# Designing a minibinder against a DUF1801 domain-containing protein

The surface that the binder covers on this DUF1801 domain-containing protein from Aquibium spans strands, loops and a stretch of helix, mixing aromatic side chains with charged ones. The binder is a helical protein of 75 residues. All structures and outcomes here come from computation, and no affinity has been measured.

Target sequence: MAETFESVDTYLEALPELPRTIMVRIRELIASVAPGAQEAIRYGMPTALLDGASIVYYAAWKRHVGLYPVYRGSPDYEEKIAPWRDWKDTVRFPLETEVPYDVIELIVTAQVARLRQERDPA

Starting binder: QNSLSEEEQFSLFKSLMGNSFADGFEGDLEEMKQFVTNLIHMKEDRLEFLKKNGASPEEIKDVEKDIKFLKKVIQ

Structure prediction before any mutation:
Amino acid sequence: MAETFESVDTYLEALPELPRTIMVRIRELIASVAPGAQEAIRYGMPTALLDGASIVYYAAWKRHVGLYPVYRGSPDYEEKIAPWRDWKDTVRFPLETEVPYDVIELIVTAQVARLRQERDPA
Amino acid sequence: QNSLSEEEQFSLFKSLMGNSFADGFEGDLEEMKQFVTNLIHMKEDRLEFLKKNGASPEEIKDVEKDIKFLKKVIQ
């Protein structure tokens, strides 16, 4: 990997204050939606794992925080997240705007549901 | 094939990914390359999962196309 961190804690400690605050909130939100998920660094980015499978990666960049991958869902879901959806399955939240944690919760909830469905399709 | 210059690589990134998306990196080529490399790895992981779980050829082809596209962006 081009960049390595030992843990999510060390990744967050390396961030400037503003992106760090946002990333801590996202970390906490993921832990709330998926209690029991294991934290990890993969591809140089924080993630949370359910039985070894990533719910979502979340990363801080110079001017934004991103979530990857955010798979497509129902039309109603897509309408709610559309303002932050970027290239295909990427989502971007500019640091200079109010980060919509209610939208992030929708995303994480959908990603958990998709992960569970892919492991045990009805 | 010859490597693209740094400015050419970022211009290709903008033209292929969109100006709004690219502007989030403010022309920081190292940040862009790291991001695209991460996307490639994530999509390769996704591709493996899809193949193992018998996803449709259409879905597999879409991911393969994305990987090829992203590799072109960074060479």
């Amino acid at each position: 990997m081009a960049e390595t961190f030992e843990s999510v804690d060390t990744y967050l400690e390396a961030l400037p204050e503003l992106p760090r605050t946002i990333m801590v909130r996202i970390r906490e939100l993921i832990a709330s939606v998926a209690p029991g998920a294991q934290e990890a660094i993969r591809y140089g980015m924080p993630t949370a794992l359910l039985d070894g499978a990533s719910i979502v990666y979340y990363a801080a960049w110079k001017r934004h925080v991103g979530l990857y991958p955010v798979y497509r869902g129902s039309p109603d879901y897509e309408e709610k997240i559309a303002p932050w959806r970027d290239w295909k399955d990427t989502v971007r939240f500019p640091l200079e705007t109010e980060v919509p944690y209610d939208v992030i919760e929708l995303i994480v909830t959908a990603q958990v549901a998709r992960l569970r469905q892919e492991r045990d399709p009805a | 094939q010859n490597s693209l210059s740094e400015e050419e690589q970022f211009s290709l990134f903008k033209s292929l990914m969109g100006n709004s998306f690219a502007d989030g990196f403010e022309g920081d080529l190292e940040e862009m390359k790291q991001f695209v490399t991460n996307l490639i790895h994530m999509k390769e992981d996704r591709l493996e999962f899809l193949k193992k779980n018998g996803a449709s050829p259409e879905e597999i082809k879409d991911v393969e196309k994305d990987i090829k596209f992203l590799k072109k962006v960074i060479q």

Every replacement is made in the binder, and each mutant is built from, and compared with, the best design so far.

1. Q: What does E26->Y do to a loop residue that packs against the target's R63 and forms a salt bridge with it?

A: Predicted binding is essentially unchanged. Tyrosine keeps the packing but cannot pair charges, which suggests that the salt bridge is dispensable. The starting design stays.

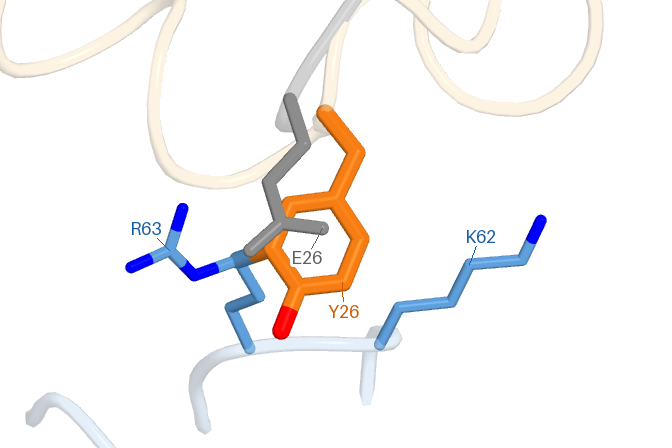
E26->Y near the target's K62 and R63, with the old side chain gray, the new one orange and target residues blue. These views use one predicted model apiece and draw its polar contacts as dashes; a bond that most other predictions lack is treated as absent in the text.

2. Q: What follows from G24->A + M42->I + F49->Y? G24, in helix 2, only grazes the target's R63, H64 and R92. In helix 3, M42 rests on the target's Y43, M45, Y57 and Y68, and F49 on its E118.

A: Predicted binding is improved, and all three replacements are carried forward. A24 packs on the target's R92, I42 on its M45, Y57 and P69, and Y49 still on its E118. The binder's D45 gains contact with the target's Y43, while hydrogen bonds from binder S20's backbone to target R92 and from binder R46 to target Y71 disappear. Alanine favors a helix more than glycine does, and isoleucine may suit the nonpolar patch, but no single replacement can be credited.

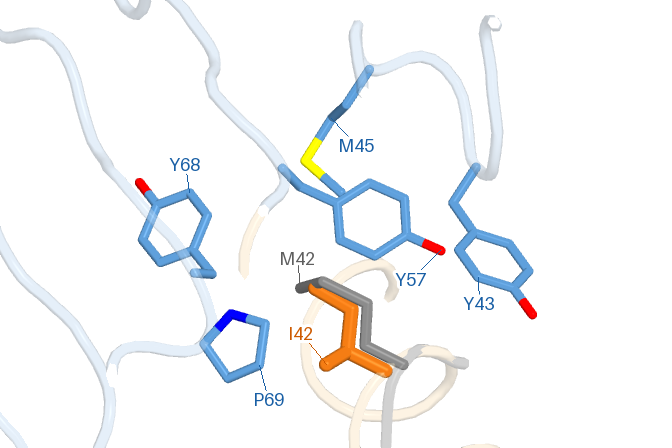
M42->I among the target's Y43, M45, Y57, Y68 and P69.

3. Q: How does F21->I fare in helix 2, where phenylalanine lies against the target's D86, W87, T90 and R92?

A: It is predicted to strengthen binding and joins the best design so far. I21 touches only the target's D86, so its own contacts do not explain the gain. Neighbors may settle more favorably: binder K43 forms a salt bridge with target D89 and binder F69 packs on target W87, although binder L16 loses its backbone hydrogen bond to that tryptophan.

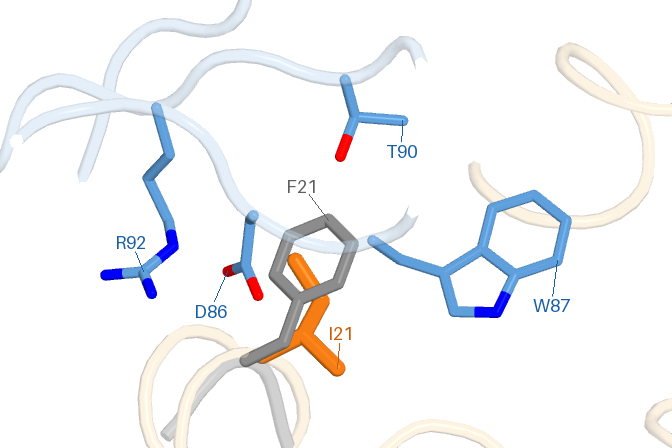
F21->I beside the target's D86, W87, T90 and R92.

4. Q: Does N2->S matter, in a loop with no lasting target contact?

A: Predicted binding stays about the same. Serine also makes no steady contact and is not kept.

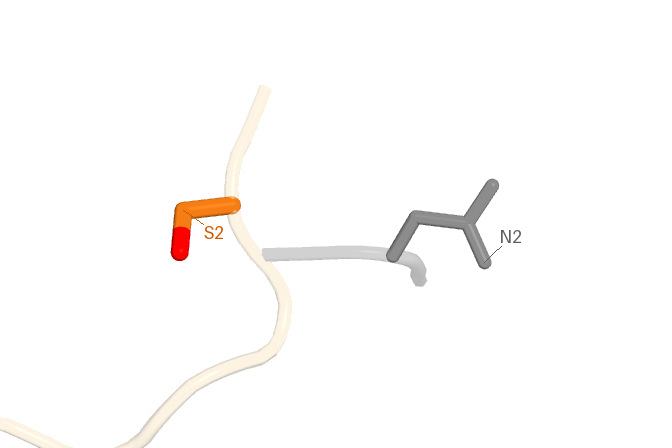
N2->S, with the old binder superimposed on the new pose and no target residue near enough to draw.

5. Q: What about R46->K in helix 3? The arginine packs on the target's Y71 and pairs with its E118, close to its similarly charged R114.

A: The mutant leaves predicted binding roughly unchanged and is set aside. Lysine remains against Y71 and near R114 but loses the salt bridge, and binder K43 leaves target W87. The pairing with E118 seems to contribute little.

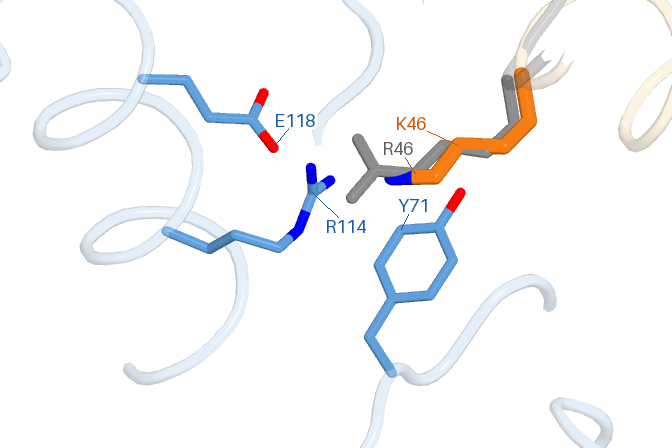
R46->K with the target's Y71, R114 and E118.

6. Q: What happens with E30->D, at a helix 3 position that makes no steady contact with the target?

A: Predicted binding hardly moves. Aspartate keeps the charge and likewise finds no partner, so E30 stays.

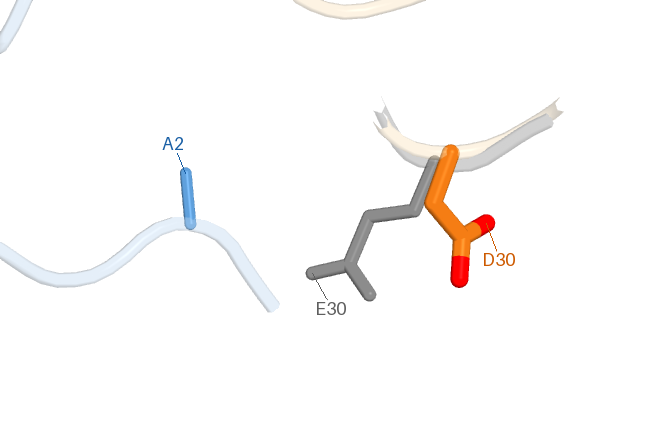
E30->D near the target's A2.

7. Q: What comes of I21->Y + E26->N? I21 touches the target's D86, while E26 packs and pairs with its R63.

A: Together they are predicted to strengthen binding, giving a new best design so far. Y21 spreads over the target's D86, W87, T90 and R92 and hydrogen-bonds to T90. N26 keeps the R63 packing without a salt bridge, and binder S20 moves its hydrogen bond from target R92 to D86. A ring with a hydroxyl looks suited to this partly polar site, but the gain could come from either replacement.

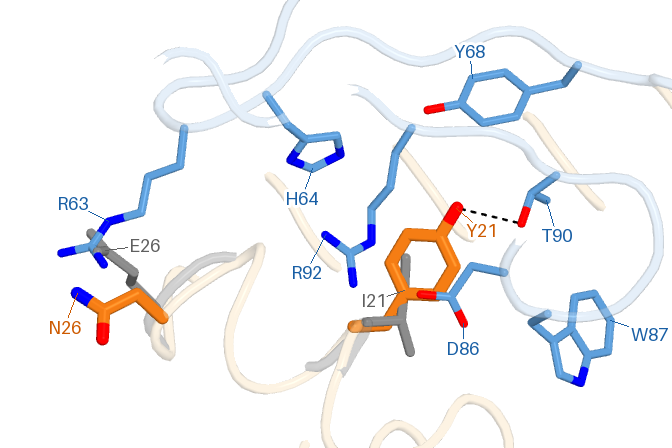
I21->Y + E26->N with the target's R63, H64, Y68, D86, W87, T90 and R92.

8. Q: How does the interface take F35->Y, where the helix 3 phenylalanine packs on the target's W61 and Y68?

A: Predicted binding is greatly reduced, and F35 stays. Y35 touches the same rings, but binder Y21 loses its packing on target T90 and binder S20 its hydrogen bond to target D86. The added hydroxyl may be hard to accommodate alongside Y21.

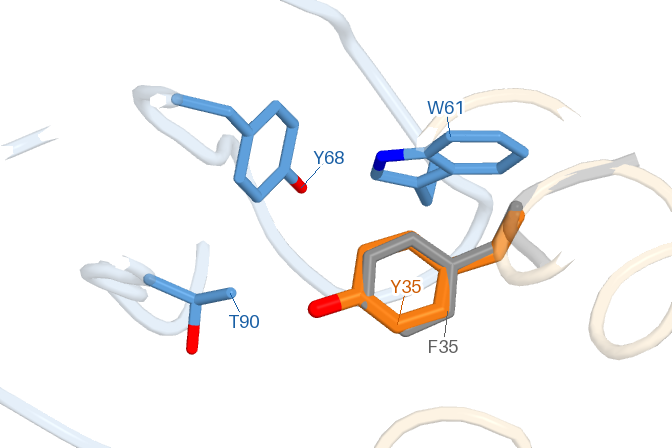
F35->Y with the target's W61, Y68 and T90.

9. Q: What is the effect of L29->V, at a helix 3 residue without steady target contact?

A: Predicted binding is about unchanged. The smaller valine does not engage the target either and is not adopted.

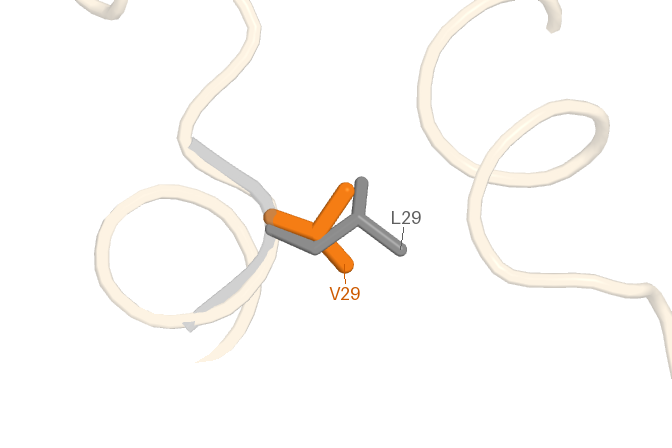
L29->V, with no target residue close enough to show.

10. Q: What results from F10->E + Y21->I + F35->Y? F10, in helix 1, has no steady target contact. Y21 covers the target's D86, W87, T90 and R92, and F35 meets its W61 and Y68.

A: Predicted binding is essentially unchanged, so the best design so far stands. E10 finds no partner, I21 touches only D86, and Y35 keeps both aromatic contacts. Binder S20 bonds to target R92 in place of D86. The penalty seen with Y35 alone is absent, perhaps because isoleucine leaves more room than tyrosine.

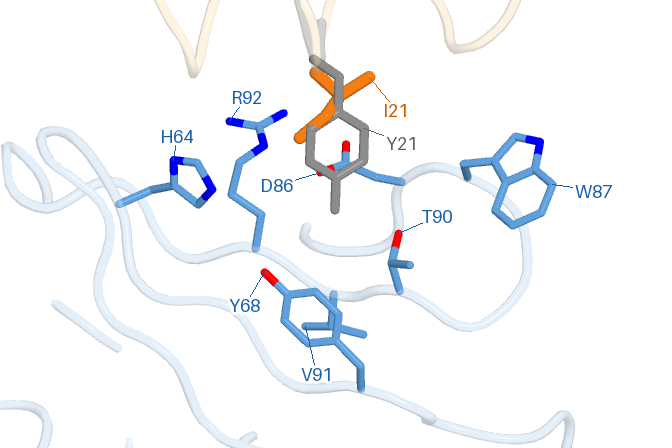
Y21->I amid the target's H64, Y68, D86, W87, T90, V91 and R92.

11. Q: And S3->N + Y21->I + F35->Y? The loop residue S3 has no regular partner, Y21 lies across the target's D86, W87, T90 and R92, and F35 sits on its W61 and Y68.

A: This mutant also leaves predicted binding about the same and is not kept. N3 stays free, I21 packs on the target's D86 and R92, and Y35 holds its aromatic contacts. With a different accompanying replacement, I21 looks the likelier reason that Y35 is tolerated.

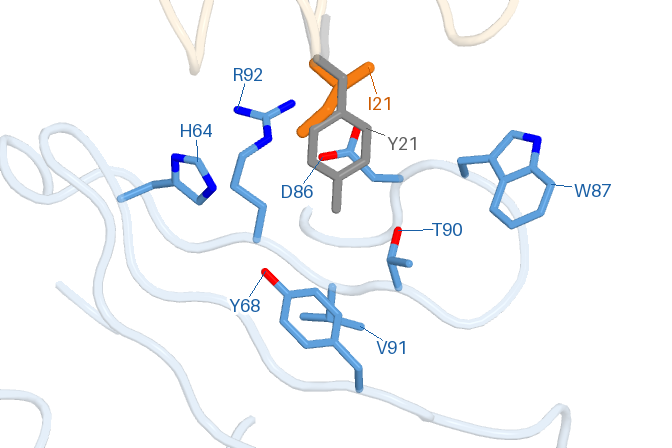
Y21->I and the target's H64, Y68, D86, W87, T90, V91 and R92.

12. Q: How does Y21->I + M32->I + F35->Y compare? Y21 contacts the target's D86, W87, T90 and R92, and F35 its W61 and Y68. M32, in helix 3, has no steady target contact.

A: Predicted binding is little changed, and nothing is carried forward. I21 touches the target's D86, I32 gains no partner, and Y35 stays on both rings. This supports the inference that positions 21 and 35 are coupled.

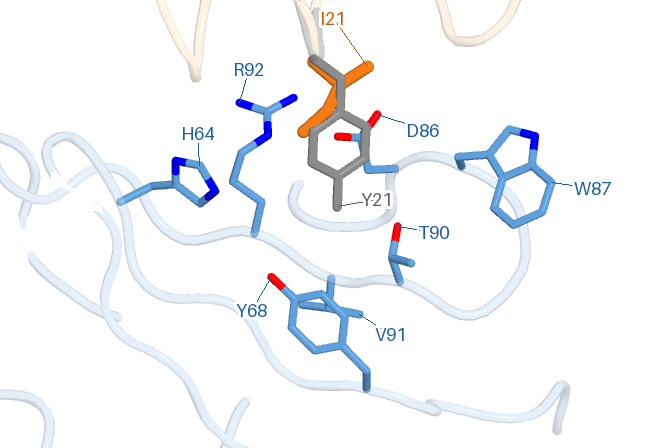
Y21->I facing the target's H64, Y68, D86, W87, T90, V91 and R92.

13. Q: What does Y21->H do where tyrosine packs on the target's D86, W87, T90 and R92 and hydrogen-bonds to T90?

A: It is predicted to weaken binding, so Y21 remains. Histidine hydrogen-bonds to D86 and packs on D86 and W87, but leaves T90 and R92. Binder S20 gains a bond to target R92. Isoleucine manages with less contact, so histidine's greater polarity is a likelier cause than its shorter reach.

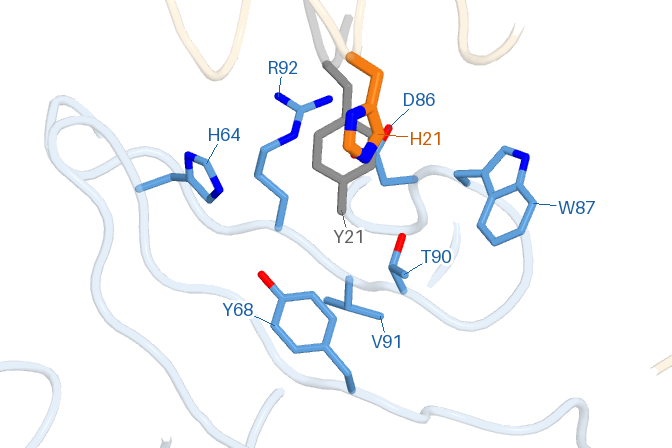
Y21->H with the target's H64, Y68, D86, W87, T90, V91 and R92.

14. Q: What happens with D66->P in helix 4, where aspartate packs on the target's W87 and forms a salt bridge with its K88?

A: Predicted binding is roughly unchanged. Proline keeps the W87 contact and gives up the salt bridge, which appears expendable. Since proline often disrupts helices, this tolerance deserves caution. D66 is retained.

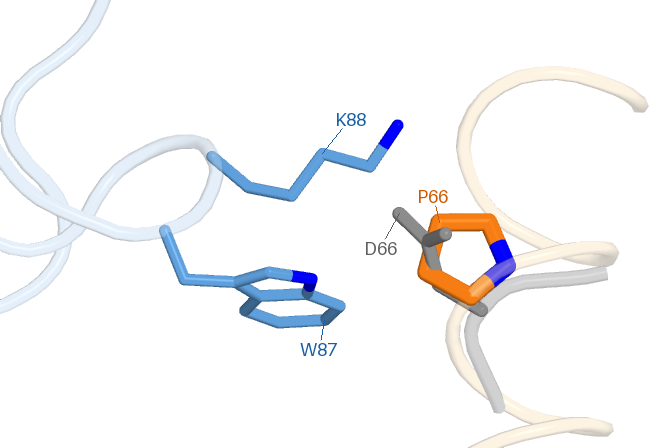
D66->P beside the target's W87 and K88.

15. Q: What follows from Q9->R + F35->Y? Q9, in helix 1, has no lasting target contact, while F35 packs on the target's W61 and Y68.

A: Predicted binding is reduced, and the mutant is dropped. R9 finds no partner and Y35 keeps its aromatic neighbors, but binder Y21 loses its packing on the target's T90 and R92. This fits interference between the tyrosines at 21 and 35.

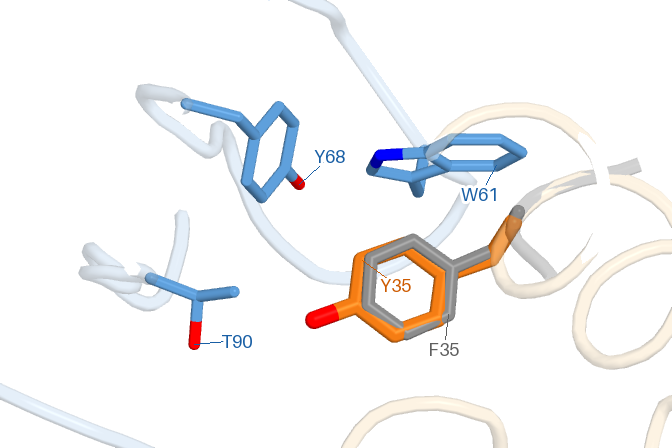
F35->Y near the target's W61, Y68 and T90.

16. Q: Does S15->D + V73->I make a difference, at positions in helices 1 and 4 that lack steady target contact?

A: Predicted binding remains about the same. Neither new side chain engages the target, although binder I42 picks up contact with target Y68. Neither replacement is kept.

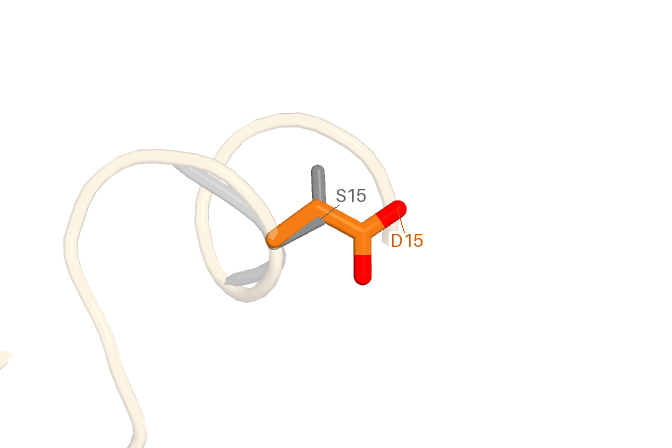
S15->D, with no target residue within drawing distance.

17. Q: What about K14->R + F35->Y? K14, in helix 1, has no steady partner on the target, and F35 lies against the target's W61 and Y68.

A: The pair is predicted to weaken binding sharply and is discarded. R14 makes no steady contact, Y35 stays on both rings, and binder S20 switches its hydrogen bond from target D86 to R92. That switch also occurs in harmless mutants, so Y35 in the presence of Y21 is the more plausible cause.

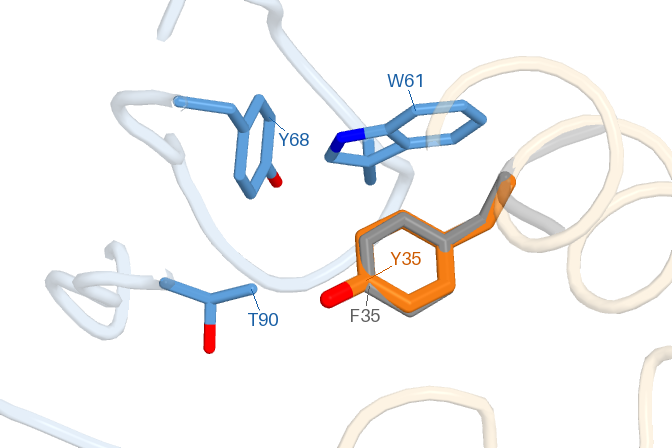
F35->Y against the target's W61, Y68 and T90.

18. Q: What does Y21->I do alone, replacing the ring that covers the target's D86, W87, T90 and R92 and bonds to T90?

A: Predicted binding is essentially unchanged, and Y21 stays. I21 packs on D86 and hydrogen-bonds to it through the backbone. Binder S20 gains a bond to target R92, and binder F35 reaches target T90. Tyrosine's wider contacts thus seem optional, hinting that N26 contributed to the gain in mutant 7.

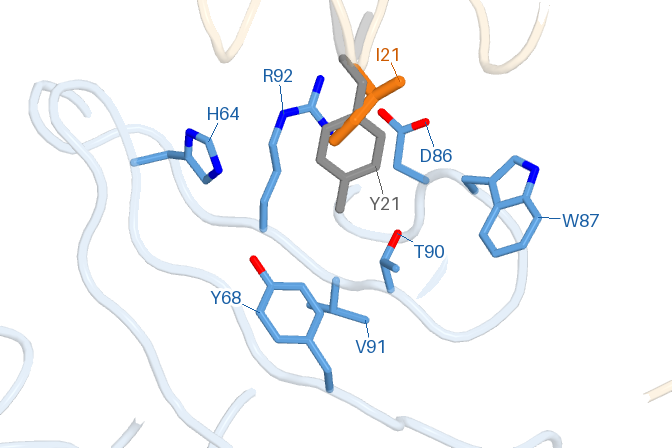
Y21->I set against the target's H64, Y68, D86, W87, T90, V91 and R92.

19. Q: What comes of Y21->K + A24->E + Y49->F? Y21 spans the target's D86, W87, T90 and R92, A24 touches its R92, and Y49 its E118.

A: Predicted binding is greatly reduced, and the mutant is not kept. K21 forms a salt bridge with the target's D86 but sits near its positive R92. E24 pairs with R92 and hydrogen-bonds to the target's H64 but sits near the negative D86. F49 still packs on E118, and binder S20 loses its bond to D86. Repulsion and the cost of stripping water from charges may outweigh the new pairings, though no replacement is isolated.

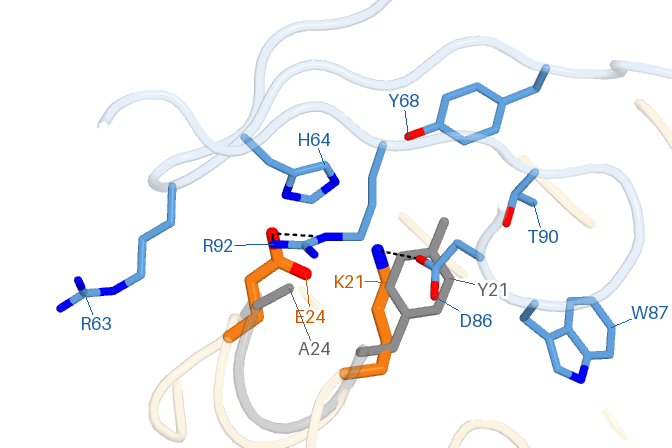
Y21->K + A24->E with the target's R63, H64, Y68, D86, W87, T90 and R92.

The best design overall is mutant 7, carrying F21->Y + G24->A + E26->N + M42->I + F49->Y relative to the start. Its predicted binding is greatly improved, and its interface is modelled with confidence.

Final binder: QNSLSEEEQFSLFKSLMGNSYADAFNGDLEEMKQFVTNLIHIKEDRLEYLKKNGASPEEIKDVEKDIKFLKKVIQ

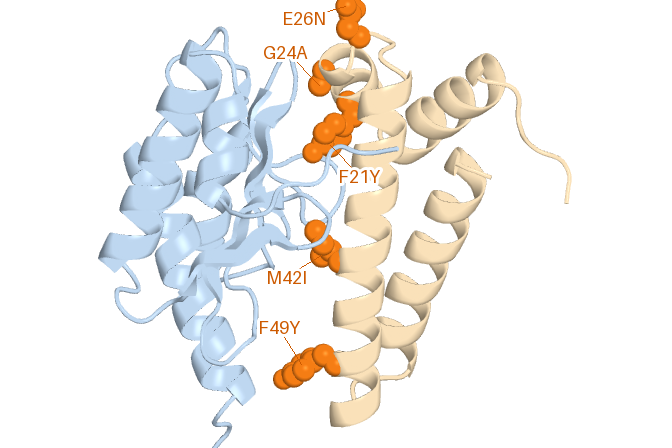
The final complex, with the target pale blue, the binder pale orange and side chains that differ from the start as orange spheres.

What does this target want from a binder? The predictions favor nonpolar packing from helix 3, with F35 on the target's W61 and Y68 and I42 on its M45, Y57 and P69. The binder's M17, L39 and L70 gather around the target's W87, and its F25 meets the target's W61 and H64, though these positions were never varied.

At binder position 21, the predictions favor tyrosine or isoleucine, with a small alanine at 24 and a neutral asparagine at 26. A24, I42 and Y49 are supported as a group. The salt bridges from binder positions 26, 46 and 66 each appear dispensable, and replacements away from the interface bring no evident gain.

The predictions argue against histidine at 21 and against the combination containing K21 and E24, next to the target's oppositely charged D86 and R92. Above all, they disfavor tyrosine at both 21 and 35: Y35 is tolerated in the mutants carrying I21, but is predicted to weaken binding in every mutant that retains Y21.